# Designing a minibinder against a bacterial putative pre-16S rRNA nuclease

Target sequence: MPEVRKILGIDYGTANLGLALADLETRMAFTYTTLRNDNQLVEKISAIIVKENIEKIIIGTPMHENQAGTLAVEKFGGMLTEKTGVSVEYQNEMFTTQSAQRNLIEKGEKRVSKQDDAEAARIILQEWLDKTYSV

Starting binder: DKYGKEFKVKLSYEFDPKTGNYIVRLEVTAKIKDPPKKLEFYLRALAQFDKGVFSMPKIMLKRLKKVISKVKKLIAQ

Predicted starting complex, target first:
């Protein structure tokens, strides 16, 4: 059975990662889940890659990241490629939270804490889709 | 529907010249037992906009319409 080929967006954090999914046909990203950044992280993401038939990964780098933080993100991405063979791209998160507020209005009073991680990943992935596929 | 499933969608939108975005309302009712993986994926994409008021650019509204169309086609199969 043909599977939908998907792109995984990741908001990499020291404590948690936000994950989002999109496909190339509709080019609409949506929040997927949040994972702890622990010693099972690479295995858990590898399982998601197989389960969801992920063909590419977009990893955001945190705003105001120093060189050591950037190297940590790139090391993580390299481990994913080595384990899974899936290509990884990196995207700077200069305005992720601000963009989410400008582009989406949540109804009523909204709690933002844990939704922010996965929502950040969605914005990263959506911005990459918008830049890569202009129409 | 032939799978004993229920799918109803109400989409309304209007342009907001103050922001240059569309104000979009989506209401989705989906009671689908054991949906195929492809259908489940697009239903999850719709769920993020259910029961809310969203401000989005034209390109995003176009993509939302594509997702709705995709779900309708998959259900009709």
């Amino acid at each position: 059975m043909p599977e939908v080929r998907k792109i995984l967006g990741i908001d990499y954090g020291t404590a948690n990662l936000g994950l989002a999914l999109a496909d190339l046909e509709t080019r609409m990203a949506f929040t997927y889940t949040t994972l702890r950044n622990d010693n099972q992280l690479v295995e858990k993401i590898s399982a998601i890659i197989v389960k969801e038939n992920i063909e590419k990964i977009i990893i955001g780098t945190p705003m105001h990241e120093n060189q050591a933080g950037t190297l940590a993100v790139e090391k993580f991405g390299g481990m994913l490629t080595e384990k899974t063979g899936v290509s990884v791209e990196y995207q700077n998160e200069m305005f992720t939270t601000q963009s989410a507020q400008r582009n989406l209005i949540e109804k009523g009073e909204k709690r933002v804490s844990k939704q922010d991680d996965a929502e950040a990943a969605r914005i990263i992935l959506q911005e990459w889709l918008d830049k890569t596929y202009s129409v | 529907d032939k799978y004993g499933k229920e799918f109803k969608v109400k989409l309304s939108y209007e342009f907001d010249p103050k922001t240059g975005n569309y104000i979009v309302r989506l209401e989705v009712t989906a009671k689908i037992k054991d949906p195929p993986k492809k259908l489940e994926f697009y239903l999850r994409a719709l769920a993020q906009f259910d029961k809310g008021v969203f401000s989005m650019p034209k390109i995003m509204l176009k993509r939302l319409k594509k997702v709705i169309s995709k779900v309708k086609k998959l259900i009709a199969q």

All structures and binding effects described here come from calculation, not from measurement.

## Helix contacts and the neighboring loop and strand

Q: What does S55→M + K66→S, in the binder's strand 3 and helix 2, do to the starting design?

A: Predicted binding is essentially unchanged. Binder position 55 loses its packing against target I105, and position 66 now only grazes target T26, while binder Q48 moves its hydrogen bonding from target A29 to T31. Neither original side chain seems essential, and the starting design stays.

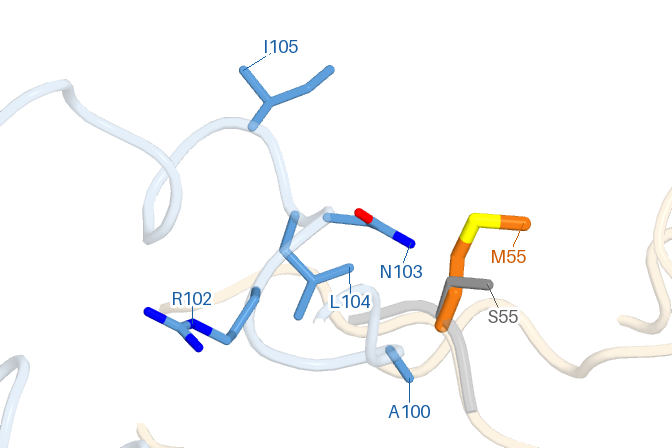
S55→M, with the old side chain in gray, the new one in orange and target residues, including N103, L104 and I105, in blue. Dashes in these pictures mark polar contacts in a single prediction; only those that persist from model to model count as bonds in the text.

Q: How does F41→R + F49→W, in helix 1 and the following loop, fare?

A: Predicted affinity decreases sharply. Binder F41 lies against target K6, L21, A22, D23 and F30, and binder F49 against target M28. The candidate cannot be placed reliably, but a charge on that partly nonpolar patch, or extra bulk in the loop, could be responsible.

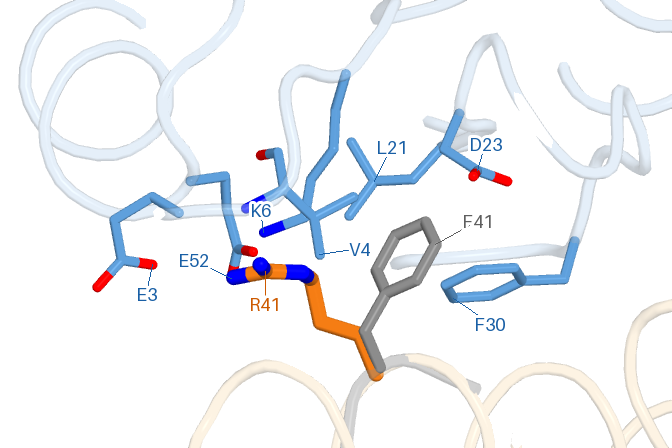
F41→R overlaid on the earlier pose, near target K6, L21, D23 and F30.

Q: What about smaller nonpolar residues at the same positions, F41→I + F49→V?

A: The calculation strongly disfavors them and yields no dependable pose. Nonpolar character alone seems insufficient: at least one position may need the reach or flat face of a ring.

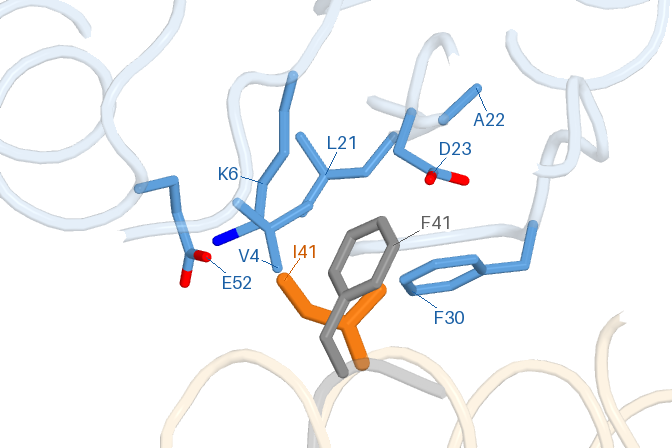
F41→I on the earlier pose, beside target L21, A22, D23 and F30.

Q: What follows from K37→G + R63→E, one replacement in each helix?

A: Predicted binding is greatly reduced, and the placement is uncertain. Binder K37 only brushes the target, whereas R63 packs against target R27 and forms a salt bridge with target D130. Glutamate could repel that aspartate, and glycine could loosen helix 1.

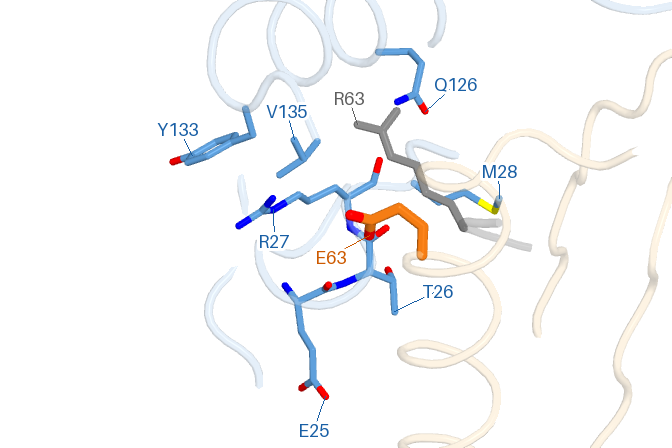
R63→E superimposed on the earlier pose, near target R27, M28 and Q126.

Q: And when the partner replacement is in the loop, as in K51→I + R63→E?

A: Again predicted affinity decreases steeply, without a reliable pose. Binder K51 has no lasting target contact to lose. The shared charge reversal at binder position 63 is the likeliest cause, though neither candidate tests it alone.

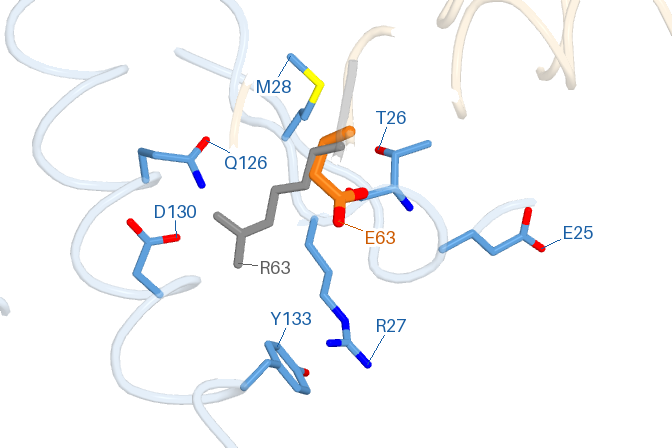
R63→E with target R27, Q126, D130 and Y133.

Q: How does the calculation treat Y42→K + L64→W, in helices 1 and 2?

A: The pair is heavily disfavored. Binder Y42 hydrogen-bonds to target D23 and rests against target T26, while binder L64 just reaches target M28. Losing the ring or crowding in a tryptophan might matter, but no trustworthy structure is available to decide.

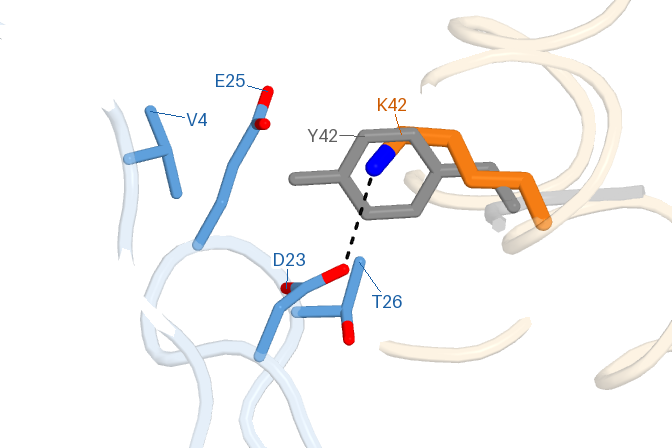
Y42→K beside target V4, D23, E25 and T26.

## Around target V4 and the E25–A29 loop

Q: What happens when each helix gives up a lysine, in K38→Q + K70→V?

A: Predicted binding is improved, and this becomes the best design so far. Binder Q38 keeps the packing against target V4, while V70 gives up a salt bridge with target E25. Binder L64 settles against target M28, and binder R44 trades contacts with target F30 and Y32 for a salt bridge with E52. The bridge at position 70 appears dispensable, though neither replacement can be credited alone.

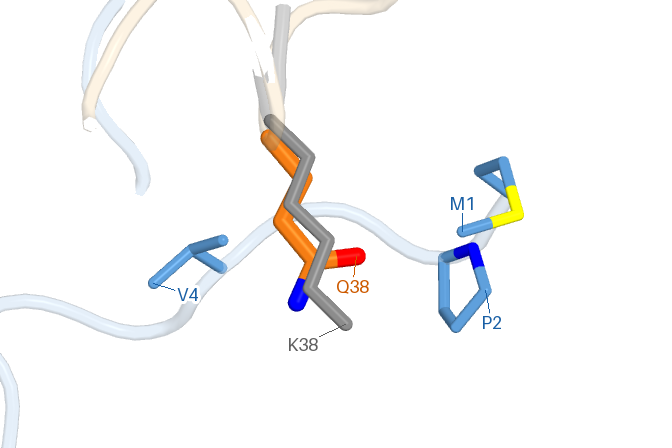
K38→Q next to target M1, P2 and V4.

Q: Building on that design, what does A45→Q + V70→L do in the two helices?

A: Predicted affinity increases, and both replacements are carried forward. Binder A45 touches only target F30; glutamine keeps that contact and adds hydrogen bonds to target D23, T26 and the M28 backbone. Its longer, polar side chain plausibly reaches partners that alanine cannot. Binder L70 also packs against target E25 and the pose shifts, so the gain may be shared.

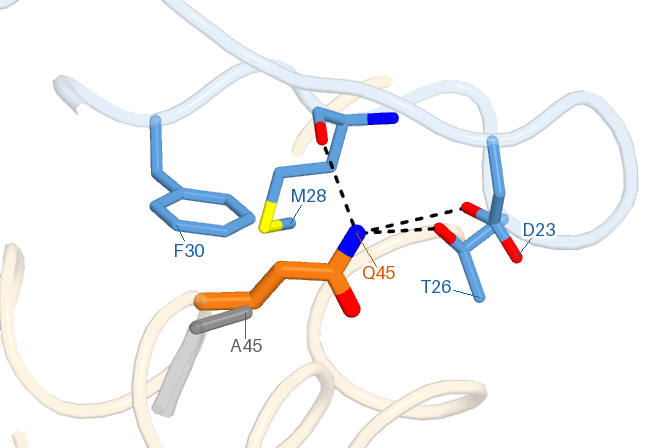
A45→Q among target D23, T26, M28 and F30.

## The surface around target M28 and F30

Q: What is the effect of F54→Y + M60→Q, in strand 3 and helix 2?

A: Predicted binding is much reduced. In the best design so far, binder F54 has no consistent target contact, while M60 lies against target M28 and Q126. A polar amide may suit that spot less well than methionine, although the candidate's pose is too uncertain to tell.

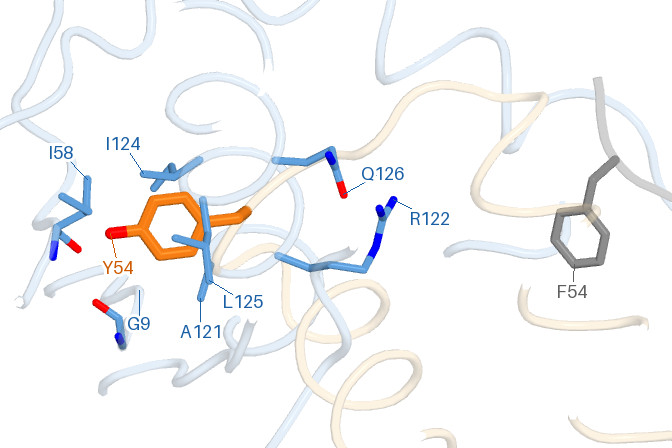
F54→Y laid over the earlier pose, with target R122, I124, L125 and Q126.

Q: How does G52→W + R63→T, also in strand 3 and helix 2, compare?

A: It is strongly disfavored by the calculation, with no clear placement. Threonine is short and neutral, so it cannot reproduce the salt bridge to target D130. Binder G52 makes no steady contact, but tryptophan there could strain the fold.

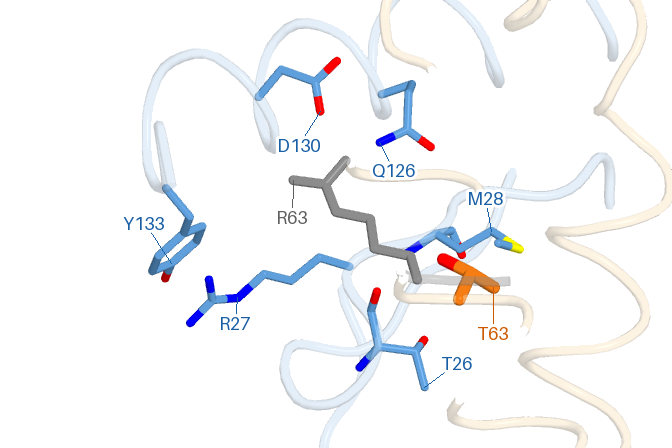
R63→T on the earlier pose, near target R27, Q126 and D130.

Q: What comes of R44→M + F49→H, in helix 1 and the loop?

A: Predicted affinity decreases greatly. Yet binder positions 44 and 49 still meet target F30 and M28, respectively, and only the hydrogen bond from binder Q45 to target T26 disappears. These contacts do not account for so large a drop.

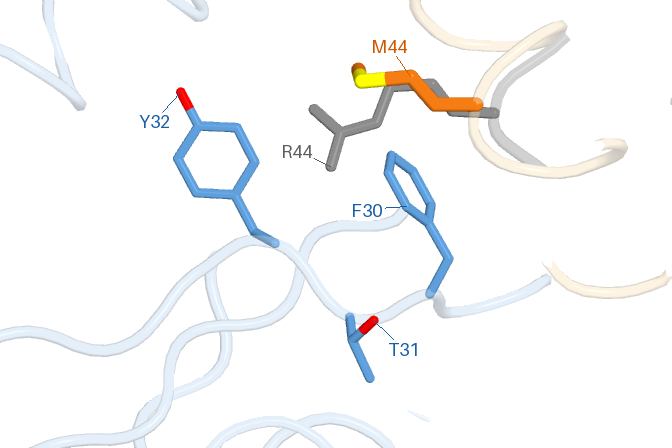
R44→M beside target F30, T31 and Y32.

Q: How do the helices respond to Q45→R + R63→K?

A: Predicted binding is sharply reduced. Binder K63 retains the salt bridge with target D130, but R45 loses glutamine's hydrogen bonds, and binder F41 slips off target A22 and F30. Disruption around position 45 seems the likelier cause, and new packing by binder F49 and F54 against target I105 does not compensate.

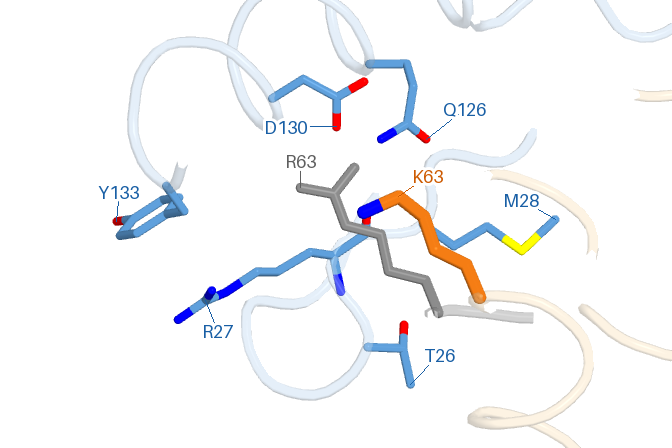
R63→K with target R27, M28, Q126 and D130.

Q: What about Q45→W + F54→Q, in helix 1 and strand 3?

A: The calculation disfavors this by a wide margin and leaves the pose unresolved. Bulky tryptophan cannot donate and accept hydrogen bonds as glutamine does, which may break the network with target D23, T26 and M28. Removing the strand's ring could also contribute.

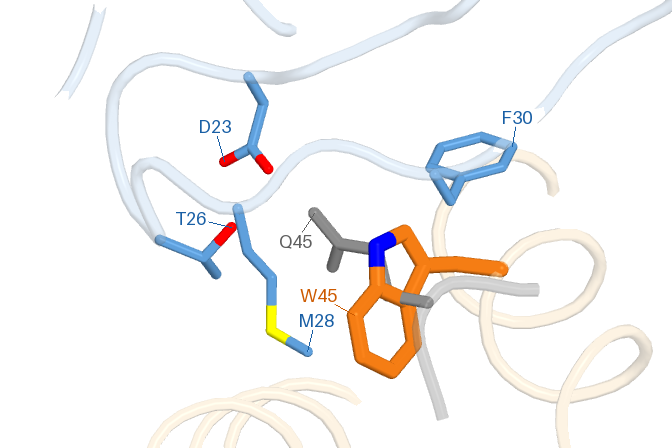
Q45→W amid target D23, T26, M28 and F30.

Q: What does F41→D + Q48→Y, entirely within helix 1, do?

A: There is a large decrease in predicted affinity, and no reliable structure. Aspartate would remove the ring beside target F30 and bring negative charge near target D23. Tyrosine might also forfeit binder Q48's hydrogen bond to the backbone of target A29.

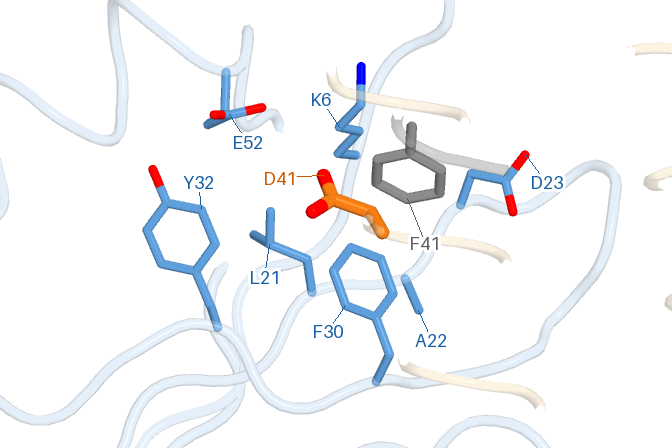
F41→D overlaid on the earlier pose, near target K6, L21, D23 and F30.

## The target's strands and its I105 loop

Q: What happens when rings in helix 1 and strand 3 each gain a hydroxyl, in F41→Y + F54→Y?

A: The candidate is favored by the calculation and becomes the best design so far. Binder Y41 keeps a ring against target K6 and F30 while hydrogen-bonding to the target's D23 side chain and A22 and D23 backbone. Binder Y54 now lies along target I105, E106 and K107. Either gain could matter. Since Y54 is accommodated here, M60→Q probably explains the earlier loss with F54→Y + M60→Q.

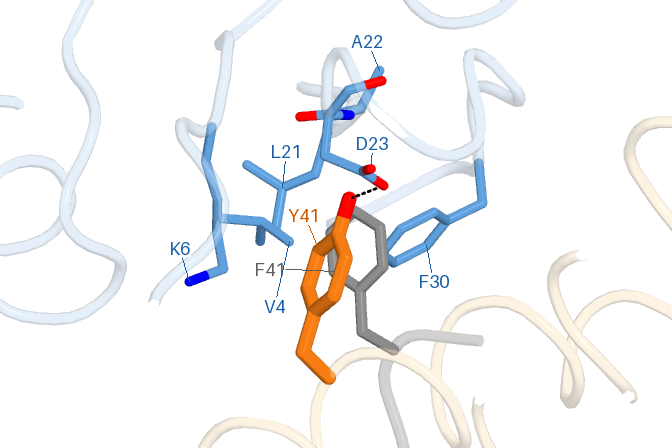
F41→Y with target V4, K6, A22, D23 and F30.

Q: From there, how does R44→H + S55→K, in helix 1 and strand 3, fare?

A: Predicted binding is greatly reduced. Binder R44 packs against target F30 and pairs with target E52; the shorter, mostly neutral histidine loses the salt bridge and only skims the ring. Binder K55 preserves the backbone hydrogen bond to target E106, so suspicion falls mainly on position 44.

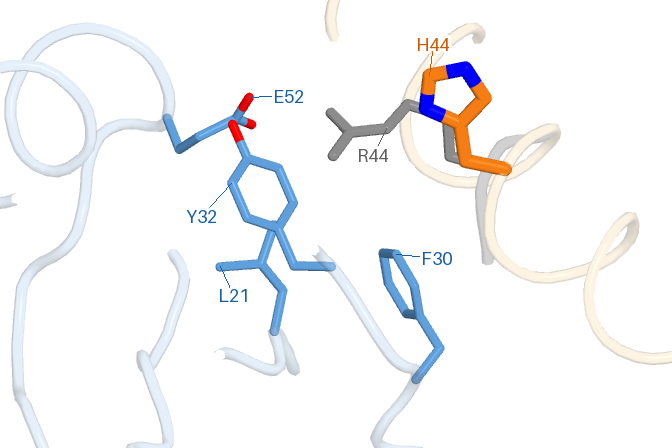
R44→H near target L21, F30, Y32 and E52.

Q: What results from M60→G + R63→V, both in helix 2?

A: Predicted affinity decreases steeply, and no convincing pose emerges. Binder M60 spans target M28, N103, I105 and Q126, while binder R63 engages target R27 and D130. Glycine and valine probably lack the reach for those contacts, and neither supplies a positive charge.

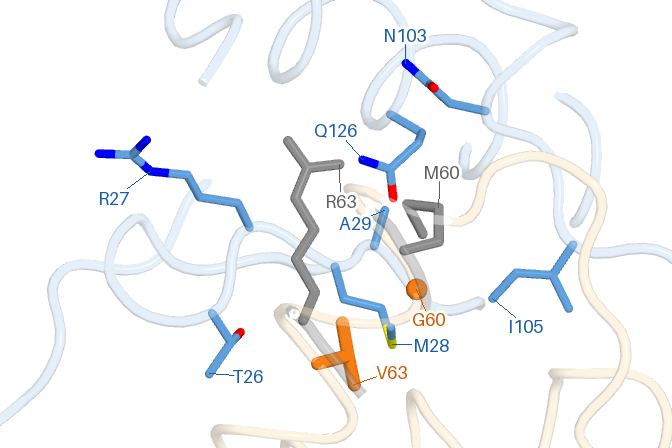
M60→G + R63→V on the earlier pose, with target R27, M28, N103, I105 and Q126.

Q: How does Y41→H + Y54→I, in helix 1 and strand 3, compare?

A: Predicted binding is reduced, though less drastically, and the tyrosines stay. Binder H41 retains much of the packing and a hydrogen bond to target D23, but loses the bonds to the target backbone. Binder I54 makes no steady contact, and R44 loses its salt bridge with target E52. Any of these losses may contribute.

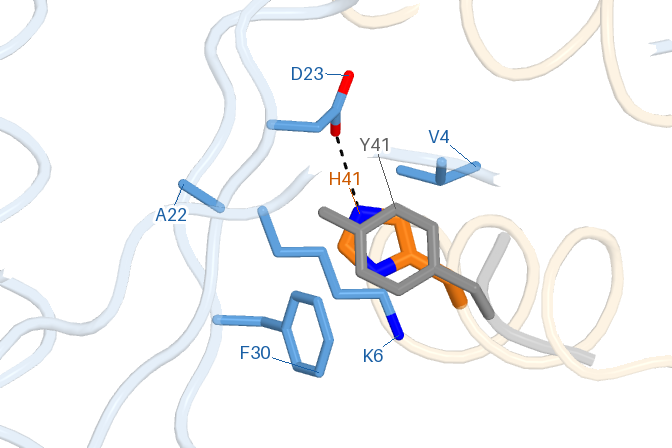
Y41→H beside target V4, K6, A22, D23 and F30.

## The whole interface

The best design overall carries K38→Q + F41→Y + A45→Q + F54→Y + K70→L. Its predicted binding is greatly improved over the start, and its interface is modelled with confidence.

Final binder: DKYGKEFKVKLSYEFDPKTGNYIVRLEVTAKIKDPPKQLEYYLRQLAQFDKGVYSMPKIMLKRLKKVISLVKKLIAQ

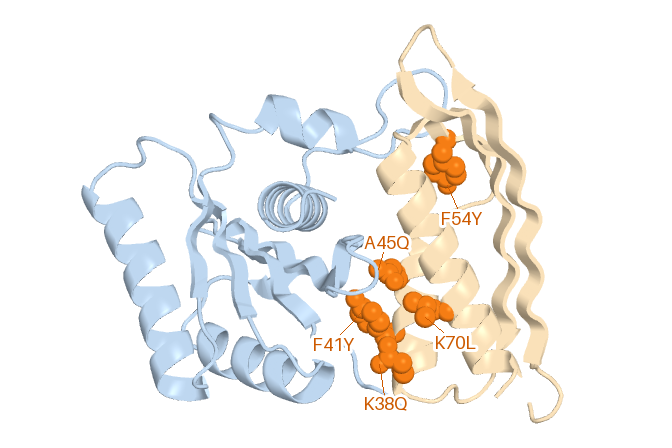
The final complex, with the target in pale blue, the binder in pale orange and side chains that differ from the start as orange spheres.

Because replacements come in pairs, preferences at single positions are inferences. On binder helix 1, the predictions favor an aromatic ring at 41, preferably tyrosine, which both packs against target F30 and hydrogen-bonds to target D23. They also favor arginine at 44, near target F30 and E52, and glutamine at 45 for hydrogen bonds to target D23, T26 and M28.

On binder helix 2, they favor methionine at 60 against target M28 and arginine at 63 facing target D130. Between the helices, binder F49 and Y54 provide rings against target I105, while strand 3 pairs its backbone with target E106 and G108. Binder positions 38 and 70 need no positive charge.

The predictions disfavor candidates with charged or smaller aliphatic residues at binder position 41, arginine or tryptophan at 45, or short or acidic residues at 63. Candidates that replace binder Y42, R44, F49 or M60 also fare poorly, so keeping those side chains is the safer choice.